Target, a bacterial response regulator: MAMPLLVSVVDDDESVRESLPDLLKEFGFAVQAFSSAKEFLASGDVDSTRCLILDIAMPGMSGPDLQRELVQRGQPIPIIFITAHGDVTDRPRLIRLGAVECLFKPFSEAALLKALNAALLGR

Starting antibody Fv, with heavy chain (HC) and light chain (LC) each numbered sequentially: VH: QVQLQESGAGLVKPSETLSLTCGVAGGSSNIPIYSWIRQPPGKGLEWIGEIFESGSTLYNPSLKSRVTISVDTSKSQFSLKLSSVTAADTAVYYCARYDINVFRGEKNTYWGQGTLVTVSS VL: DIQMTQSPSILSASVGDRVTITCRASQSVYNYVAWYQQKPGKAPTLVIYDASRLASGVPSRFSGTESGTEFTLTISSLQPDDFATYYCQQLFDAPLTFGQGTKLEIK

The predicted pose of the binder on its target:
Amino acid sequence: MAMPLLVSVVDDDESVRESLPDLLKEFGFAVQAFSSAKEFLASGDVDSTRCLILDIAMPGMSGPDLQRELVQRGQPIPIIFITAHGDVTDRPRLIRLGAVECLFKPFSEAALLKALNAALLGR
Amino acid sequence: QVQLQESGAGLVKPSETLSLTCGVAGGSSNIPIYSWIRQPPGKGLEWIGEIFESGSTLYNPSLKSRVTISVDTSKSQFSLKLSSVTAADTAVYYCARYDINVFRGEKNTYWGQGTLVTVSS
Amino acid sequence: DIQMTQSPSILSASVGDRVTITCRASQSVYNYVAWYQQKPGKAPTLVIYDASRLASGVPSRFSGTESGTEFTLTISSLQPDDFATYYCQQLFDAPLTFGQGTKLEIK
Repeated sequence: MAMPLLVSVVDDDESVRESLPDLLKEFGFAVQAFSSAKEFLASGDVDSTRCLILDIAMPGMSGPDLQRELVQRGQPIPIIFITAHGDVTDRPRLIRLGAVECLFKPFSEAALLKALNAALLGR
Repeated sequence: QVQLQESGAGLVKPSETLSLTCGVAGGSSNIPIYSWIRQPPGKGLEWIGEIFESGSTLYNPSLKSRVTISVDTSKSQFSLKLSSVTAADTAVYYCARYDINVFRGEKNTYWGQGTLVTVSS
Repeated sequence: DIQMTQSPSILSASVGDRVTITCRASQSVYNYVAWYQQKPGKAPTLVIYDASRLASGVPSRFSGTESGTEFTLTISSLQPDDFATYYCQQLFDAPLTFGQGTKLEIK
């Protein structure tokens, strides 16, 4: 029996951390949720994470900061950025910076599943 | 191995439209971002703009009103049009392809050979 | 627009020298900086991406570092093939601006 693939969620928004994991579990994933980039980095889950759903604008270490840290550590993970609203929600720029996809909140289940398939099937 | 080749007229009259095509050959599984860069003789490099697989474009603001970049994935080509040219647009024009491997974090930039376009009456 | 201020404009050096070229961004670009080598009559070629990572096939005598908004390209023991013009480019935000270039000449 194959273990379900781990998708990690990093978002400082409690409503995201409460709702998104349930949806991901319905898709058949194992899920861990974290309120900050530093909490994720300190967890035991970095090496086992197959896809990271990552909020862009977080206090302290931002989503893009976490992405760079993971690459610097030699632990690149496919990233789907999520964003509520912002001055820098330029999807083309985020793709240039190395994201699999960028989803604007609120996003559909279909859009999320498509992004997850791209993140996981391209390995 | 990715290969890029610019083509188009090397001489353009003032006020007309400069038009170049870049043919892309060679395999890559990475998602490409295509761009145009120019270099006036004896001068530095100037980024003109880029186009993504989706068709989204970003242009240098200094050229934005005159530039159109497009991609034709069925022909493995992308193009540059620069309208209302003057002598200041005389340059070597390069096409380029920026590749990102999101799983390994590796990046590459592939450049064409460049083609001189002279704006003269 | 993010300005990339590159120095020096011209650098004279001998084979075997250690040389350093500097590029300073007018605002944070994180590590999204590339370095290119260009020989006369040829297209640029990628040397360094993400400020410090060697492009495929580039000799290990090339290295890149960053400190805040300051980026350096170092050649630890200059070889004859390394005499060229070098450009930095920021890839963080459009327009994806280049430095003015550094011509590395034989002394």

All structures and substitution effects here are computational predictions, not measurements.

The first mutant changes LC Tyr32 to Phe, removing the hydroxyl from a ring that lies against target Arg68 and Leu97. The modelled interaction gets weaker. No reliable pose emerges, but since the ring is retained, the hydroxyl probably contributes something.

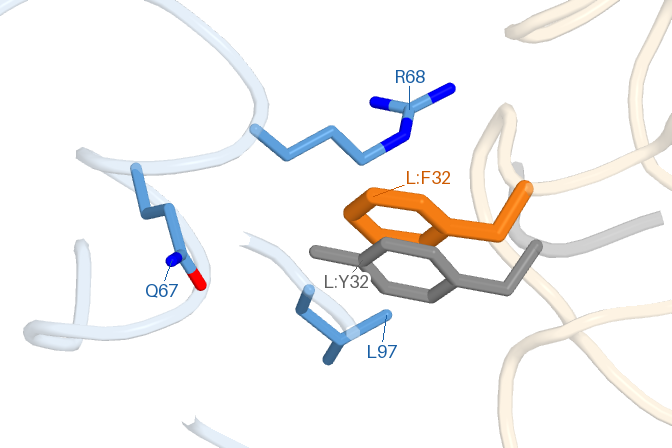
LC Tyr32 to Phe, with the old side chain in gray, the new one in orange, and target Gln67, Arg68 and Leu97 in blue. The close-ups each come from a single predicted structure, whose polar contacts are dashed; only those that persist from model to model count as bonds in the text.

In the same loop, CDR-L1, LC Tyr30 to Ser replaces another ring resting on target Arg68. This leaves the modelled interaction much weaker and the binder's placement uncertain. An aromatic face can cover arginine's flat guanidinium group, and the starting design may depend on that support.

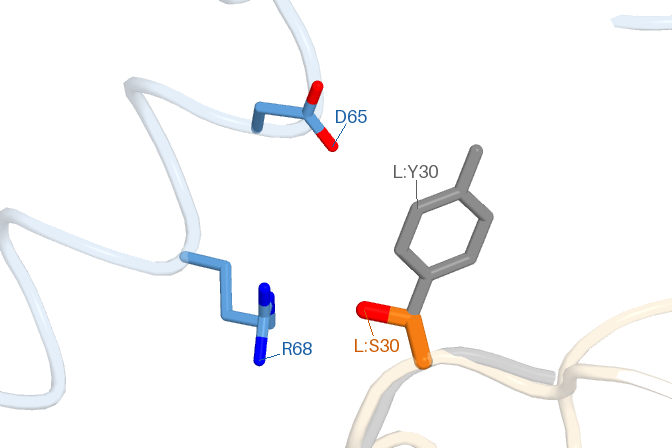
LC Tyr30 to Ser, beside target Asp65 and Arg68.

HC Ser54 to Tyr enlarges a CDR-H2 residue that only grazes target Arg91. The result is a weaker modelled interaction. Crowding is possible, though there is no dependable structure to check it against.

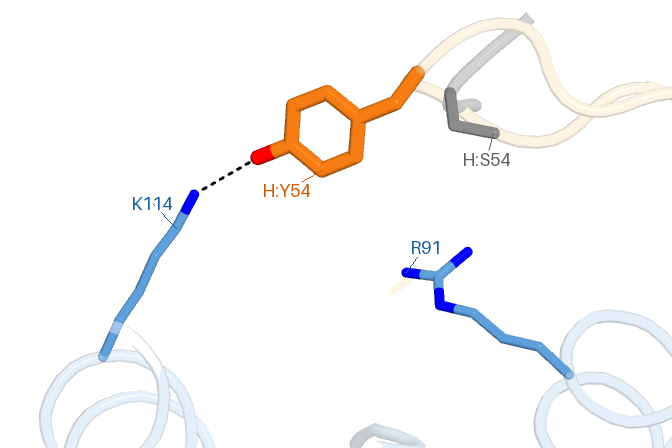
HC Ser54 to Tyr, with target Arg91 and Lys114.

HC Ser54 to Thr adds just a methyl group at that same glancing contact with target Arg91. The modelled interaction weakens sharply, again without a trustworthy pose. Thr fares worse than the larger Tyr, so size alone is no explanation. Perhaps the loop also tolerates branching near its backbone poorly.

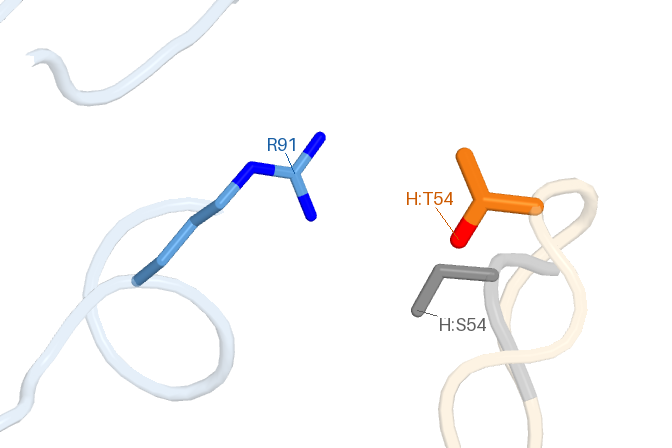
HC Ser54 to Thr, near target Arg91.

HC Glu50 to Asp shortens the side chain that forms a salt bridge with target Arg96. Compared with the starting design, the modelled interaction is far weaker. The new geometry is uncertain, but the charge is unchanged, which suggests that the carboxylate needs glutamate's reach.

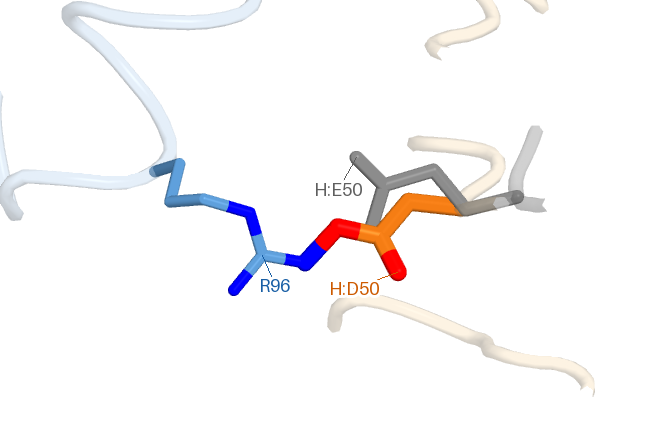
HC Glu50 to Asp, with target Arg96.

In CDR-H3, HC Phe103 to Tyr alters a ring lying against target Pro78, Ala119, Gly122 and Arg123. The modelled interaction gets stronger, and this mutant becomes the current lead. Tyr keeps that packing and adds hydrogen bonds to the backbone of target Ala119, Gly122 and Arg123. Elsewhere, the backbone of LC Leu91 gains a hydrogen bond to target Arg96. The hydroxyl likely suits the exposed backbone groups where the target's last helix ends.

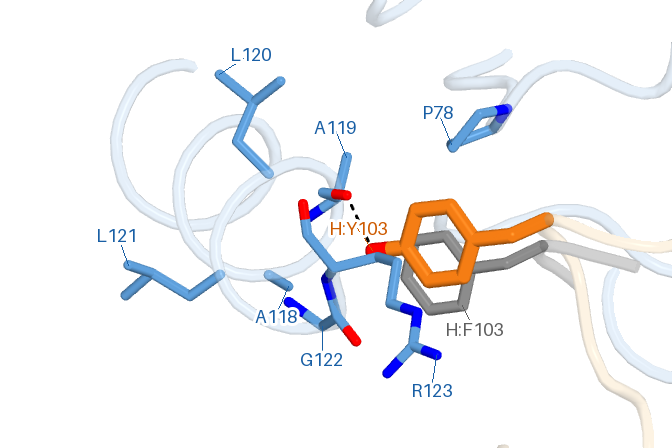
HC Phe103 to Tyr, among target Pro78 and Ala118 through Arg123.

On that background, HC Glu53 to Lys reverses the charge of a CDR-H2 residue with no consistent target contact. A stronger modelled interaction follows, so Lys53 joins Tyr103 in the current lead's HC. The lysine finds no steady partner either, and the contacts do not explain the gain.

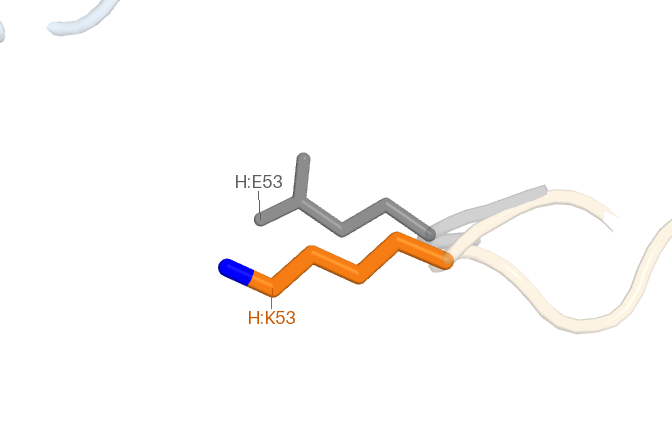
HC Glu53 to Lys, with no target residue close enough to show.

LC Leu96 to Glu puts an acid in place of a CDR-L3 side chain that presses against target Arg96. The modelled interaction becomes much weaker, and the complex cannot be placed reliably. That arginine already pairs with HC Glu50, so another carboxylate may bring repulsion and a desolvation cost while removing nonpolar packing.

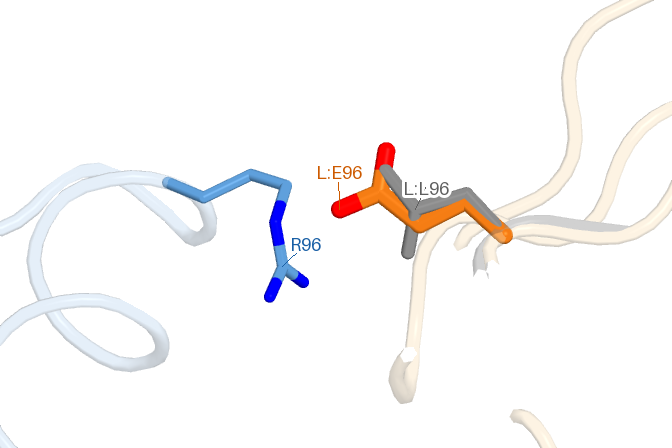
LC Leu96 to Glu, overlaid on the earlier design's pose beside target Arg96.

HC Gly105 to Trp introduces a large ring where CDR-H3 just brushes target Pro76. Here the modelled interaction weakens greatly. Trp reaches target Gln67, Val71, Pro76, Ile77 and Ile79, but HC Phe52 and HC Tyr98 lose their packing against target Arg96, and LC Tyr32 loses a hydrogen bond to target Arg68. The added bulk seems to buy new contacts at the expense of more valuable ones.

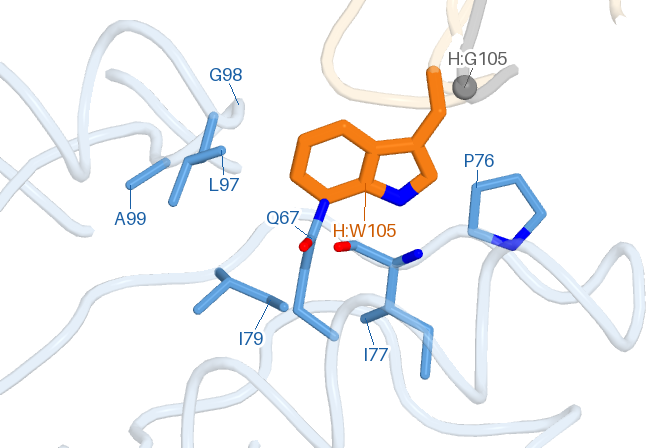
HC Gly105 to Trp, with target residues including Gln67, Pro76, Ile77 and Ile79.

LC Tyr30 to Gly removes the side chain leaning on target Arg68 altogether. The modelled interaction comes out weaker than the current lead's. Gly makes no lasting contact, LC Tyr32 slips from target Arg68 to Arg93, and target Arg96 loses its contacts with HC Phe52 and the LC Phe92 backbone. A new hydrogen bond from HC Lys107 to the target Arg96 backbone apparently cannot compensate. In this background, the ring may help hold its neighbours in place.

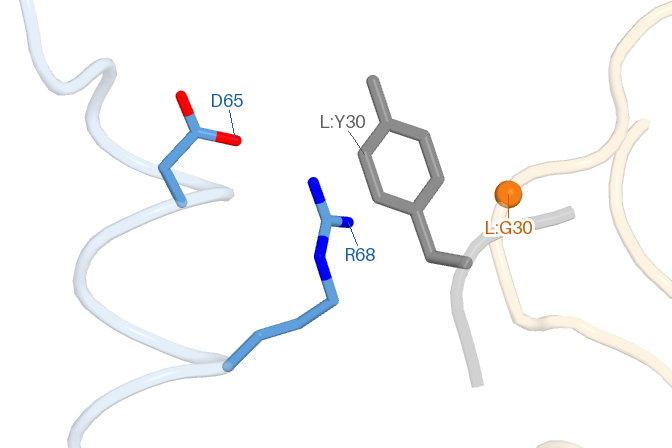
LC Tyr30 to Gly, near target Asp65 and Arg68.

HC Tyr103 to Val replaces a ring that, in the current lead, touches target Pro78, Ala119, Gly122 and Arg123 and hydrogen-bonds to the backbone of Ala118 and Ala119. This makes the modelled interaction far weaker. Val only skims target Pro76 and Pro78, and the hydrogen bond from LC Tyr32 to target Arg68 disappears. Taken together, Val, Phe and Tyr suggest that the ring supplies reach and packing, while the hydroxyl adds polar anchoring.

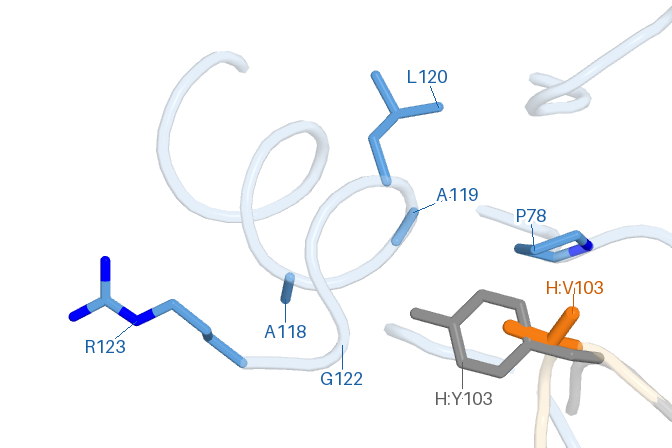
HC Tyr103 to Val, with target residues including Pro78, Ala119, Gly122 and Arg123.

LC Asn31 to Pro changes a CDR-L1 residue in marginal contact with target Arg68. The modelled interaction strengthens, and the substitution is carried into the current lead. Pro sits against target Val71 and Gln72, and the surrounding contacts reorganize. LC Ser28 and the LC Tyr30 backbone now hydrogen-bond to target Arg68, while LC Tyr30 shifts its packing from that arginine to target Gln72. LC Tyr32 gives up its hydrogen bond to target Arg68, and LC Phe92 leaves target Leu97. Proline's restricted backbone plausibly favors a loop shape that fits this helix.

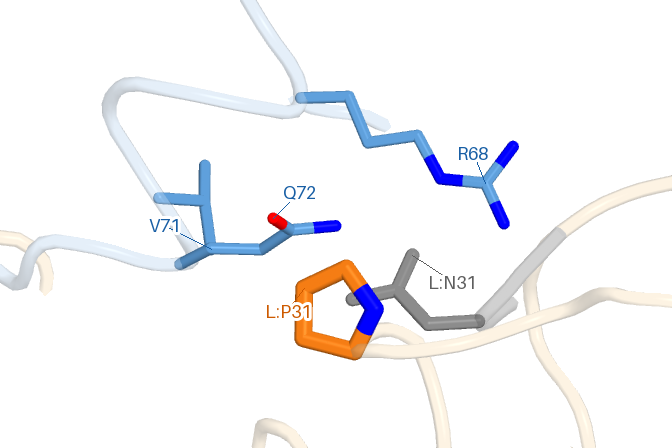
LC Asn31 to Pro, with target Arg68, Val71 and Gln72.

LC Tyr30 to Ser is now made next to LC Pro31, where the tyrosine touches target Gln72 and bonds to target Arg68 through its own backbone. The modelled interaction is essentially unchanged, and the current lead keeps Tyr. Ser preserves the backbone bond and hydrogen-bonds to target Gln72, while LC Asp93 gains contact with target Arg93. A substitution that was very costly earlier is tolerated here, probably because holding target Arg68 no longer requires this ring.

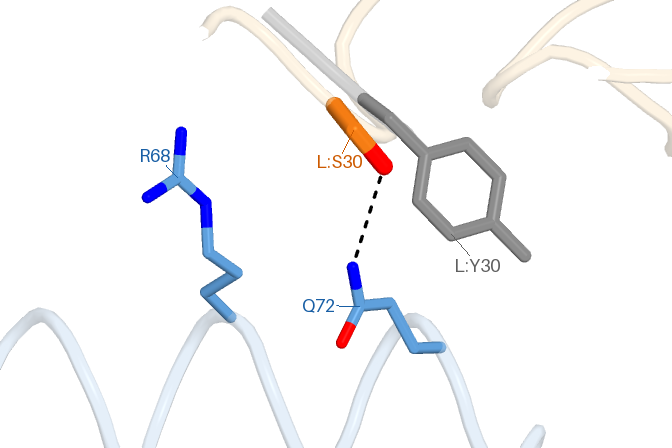
LC Tyr30 to Ser, beside target Arg68 and Gln72.

LC Pro31 to Ile swaps the residue nestled against target Val71 and Gln72 for a branched hydrophobic one. The modelled interaction gets much weaker. The binder shifts, and Ile meets target Pro64 and Arg68 instead. HC Val102 moves from target Pro78 to Gly98 and Ala99, LC Ser28 releases target Arg68, and HC Phe52 leaves target Arg96. This suggests that proline's shape and backbone constraint matter more than hydrophobicity alone.

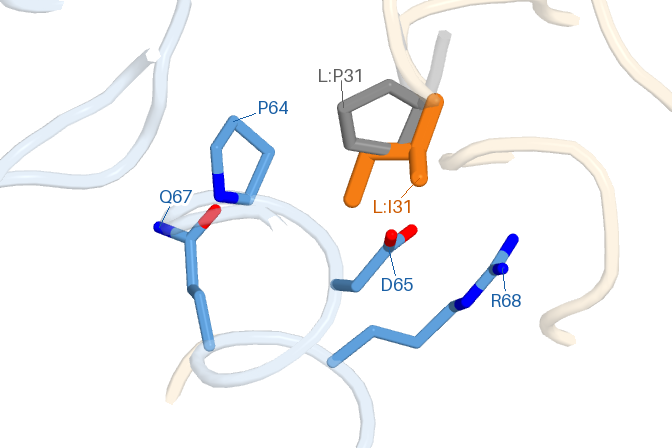
LC Pro31 to Ile, with the old binder overlaid on the new pose near target Pro64, Asp65, Gln67 and Arg68.

HC Asn101 to Asp adds a negative charge at a CDR-H3 position lacking a stable target contact. The modelled interaction stays about the same, and Asn is retained. Asp also has no regular partner on the target, which may be why the change matters so little.

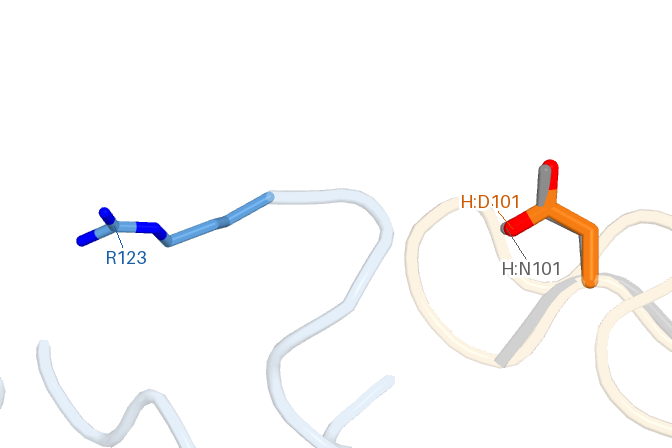
HC Asn101 to Asp, with target Arg123.

The best design in the series combines HC Phe103 to Tyr, HC Glu53 to Lys and LC Asn31 to Pro. Its interface is confidently predicted, and its modelled interaction is far stronger than the starting design's.

Its sequence: VH: QVQLQESGAGLVKPSETLSLTCGVAGGSSNIPIYSWIRQPPGKGLEWIGEIFKSGSTLYNPSLKSRVTISVDTSKSQFSLKLSSVTAADTAVYYCARYDINVYRGEKNTYWGQGTLVTVSS VL: DIQMTQSPSILSASVGDRVTITCRASQSVYPYVAWYQQKPGKAPTLVIYDASRLASGVPSRFSGTESGTEFTLTISSLQPDDFATYYCQQLFDAPLTFGQGTKLEIK

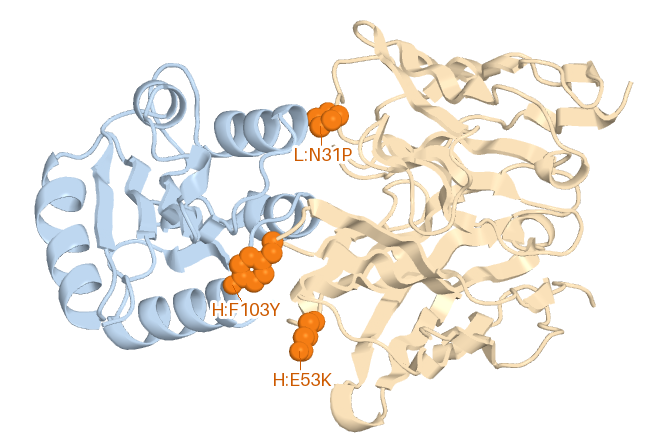
The whole final complex, with the target in pale blue, the binder in pale orange, and side chains that differ from the start as orange spheres.

The predictions favor a binder that encloses target Arg96. That means an acid with glutamate's reach at HC 50, packing from HC Ile33, Phe52, Tyr98 and Ile100 and from LC Leu96, and backbone hydrogen bonds from LC Leu91 and Phe92. Nearby, LC Asp93 forms a salt bridge with target Arg93.

Around that core, they favor an aromatic ring with a hydroxyl at HC 103 for the target's C-terminal end, and Pro at LC 31 with Tyr at LC 32 for the helix carrying target Arg68, Val71 and Gln72. LC 30 does best as Tyr without that proline, but also accepts Ser with it. Lys is preferred over Glu at HC 53, for reasons the contacts do not reveal.

They argue against shortening HC Glu50, adding an acid at LC 96, replacing HC Ser54 with Thr or Tyr, or putting Val at HC 103 or Ile at LC 31. Bulk at HC 105 is also disfavored, as the extra contact there comes with lost packing around target Arg96.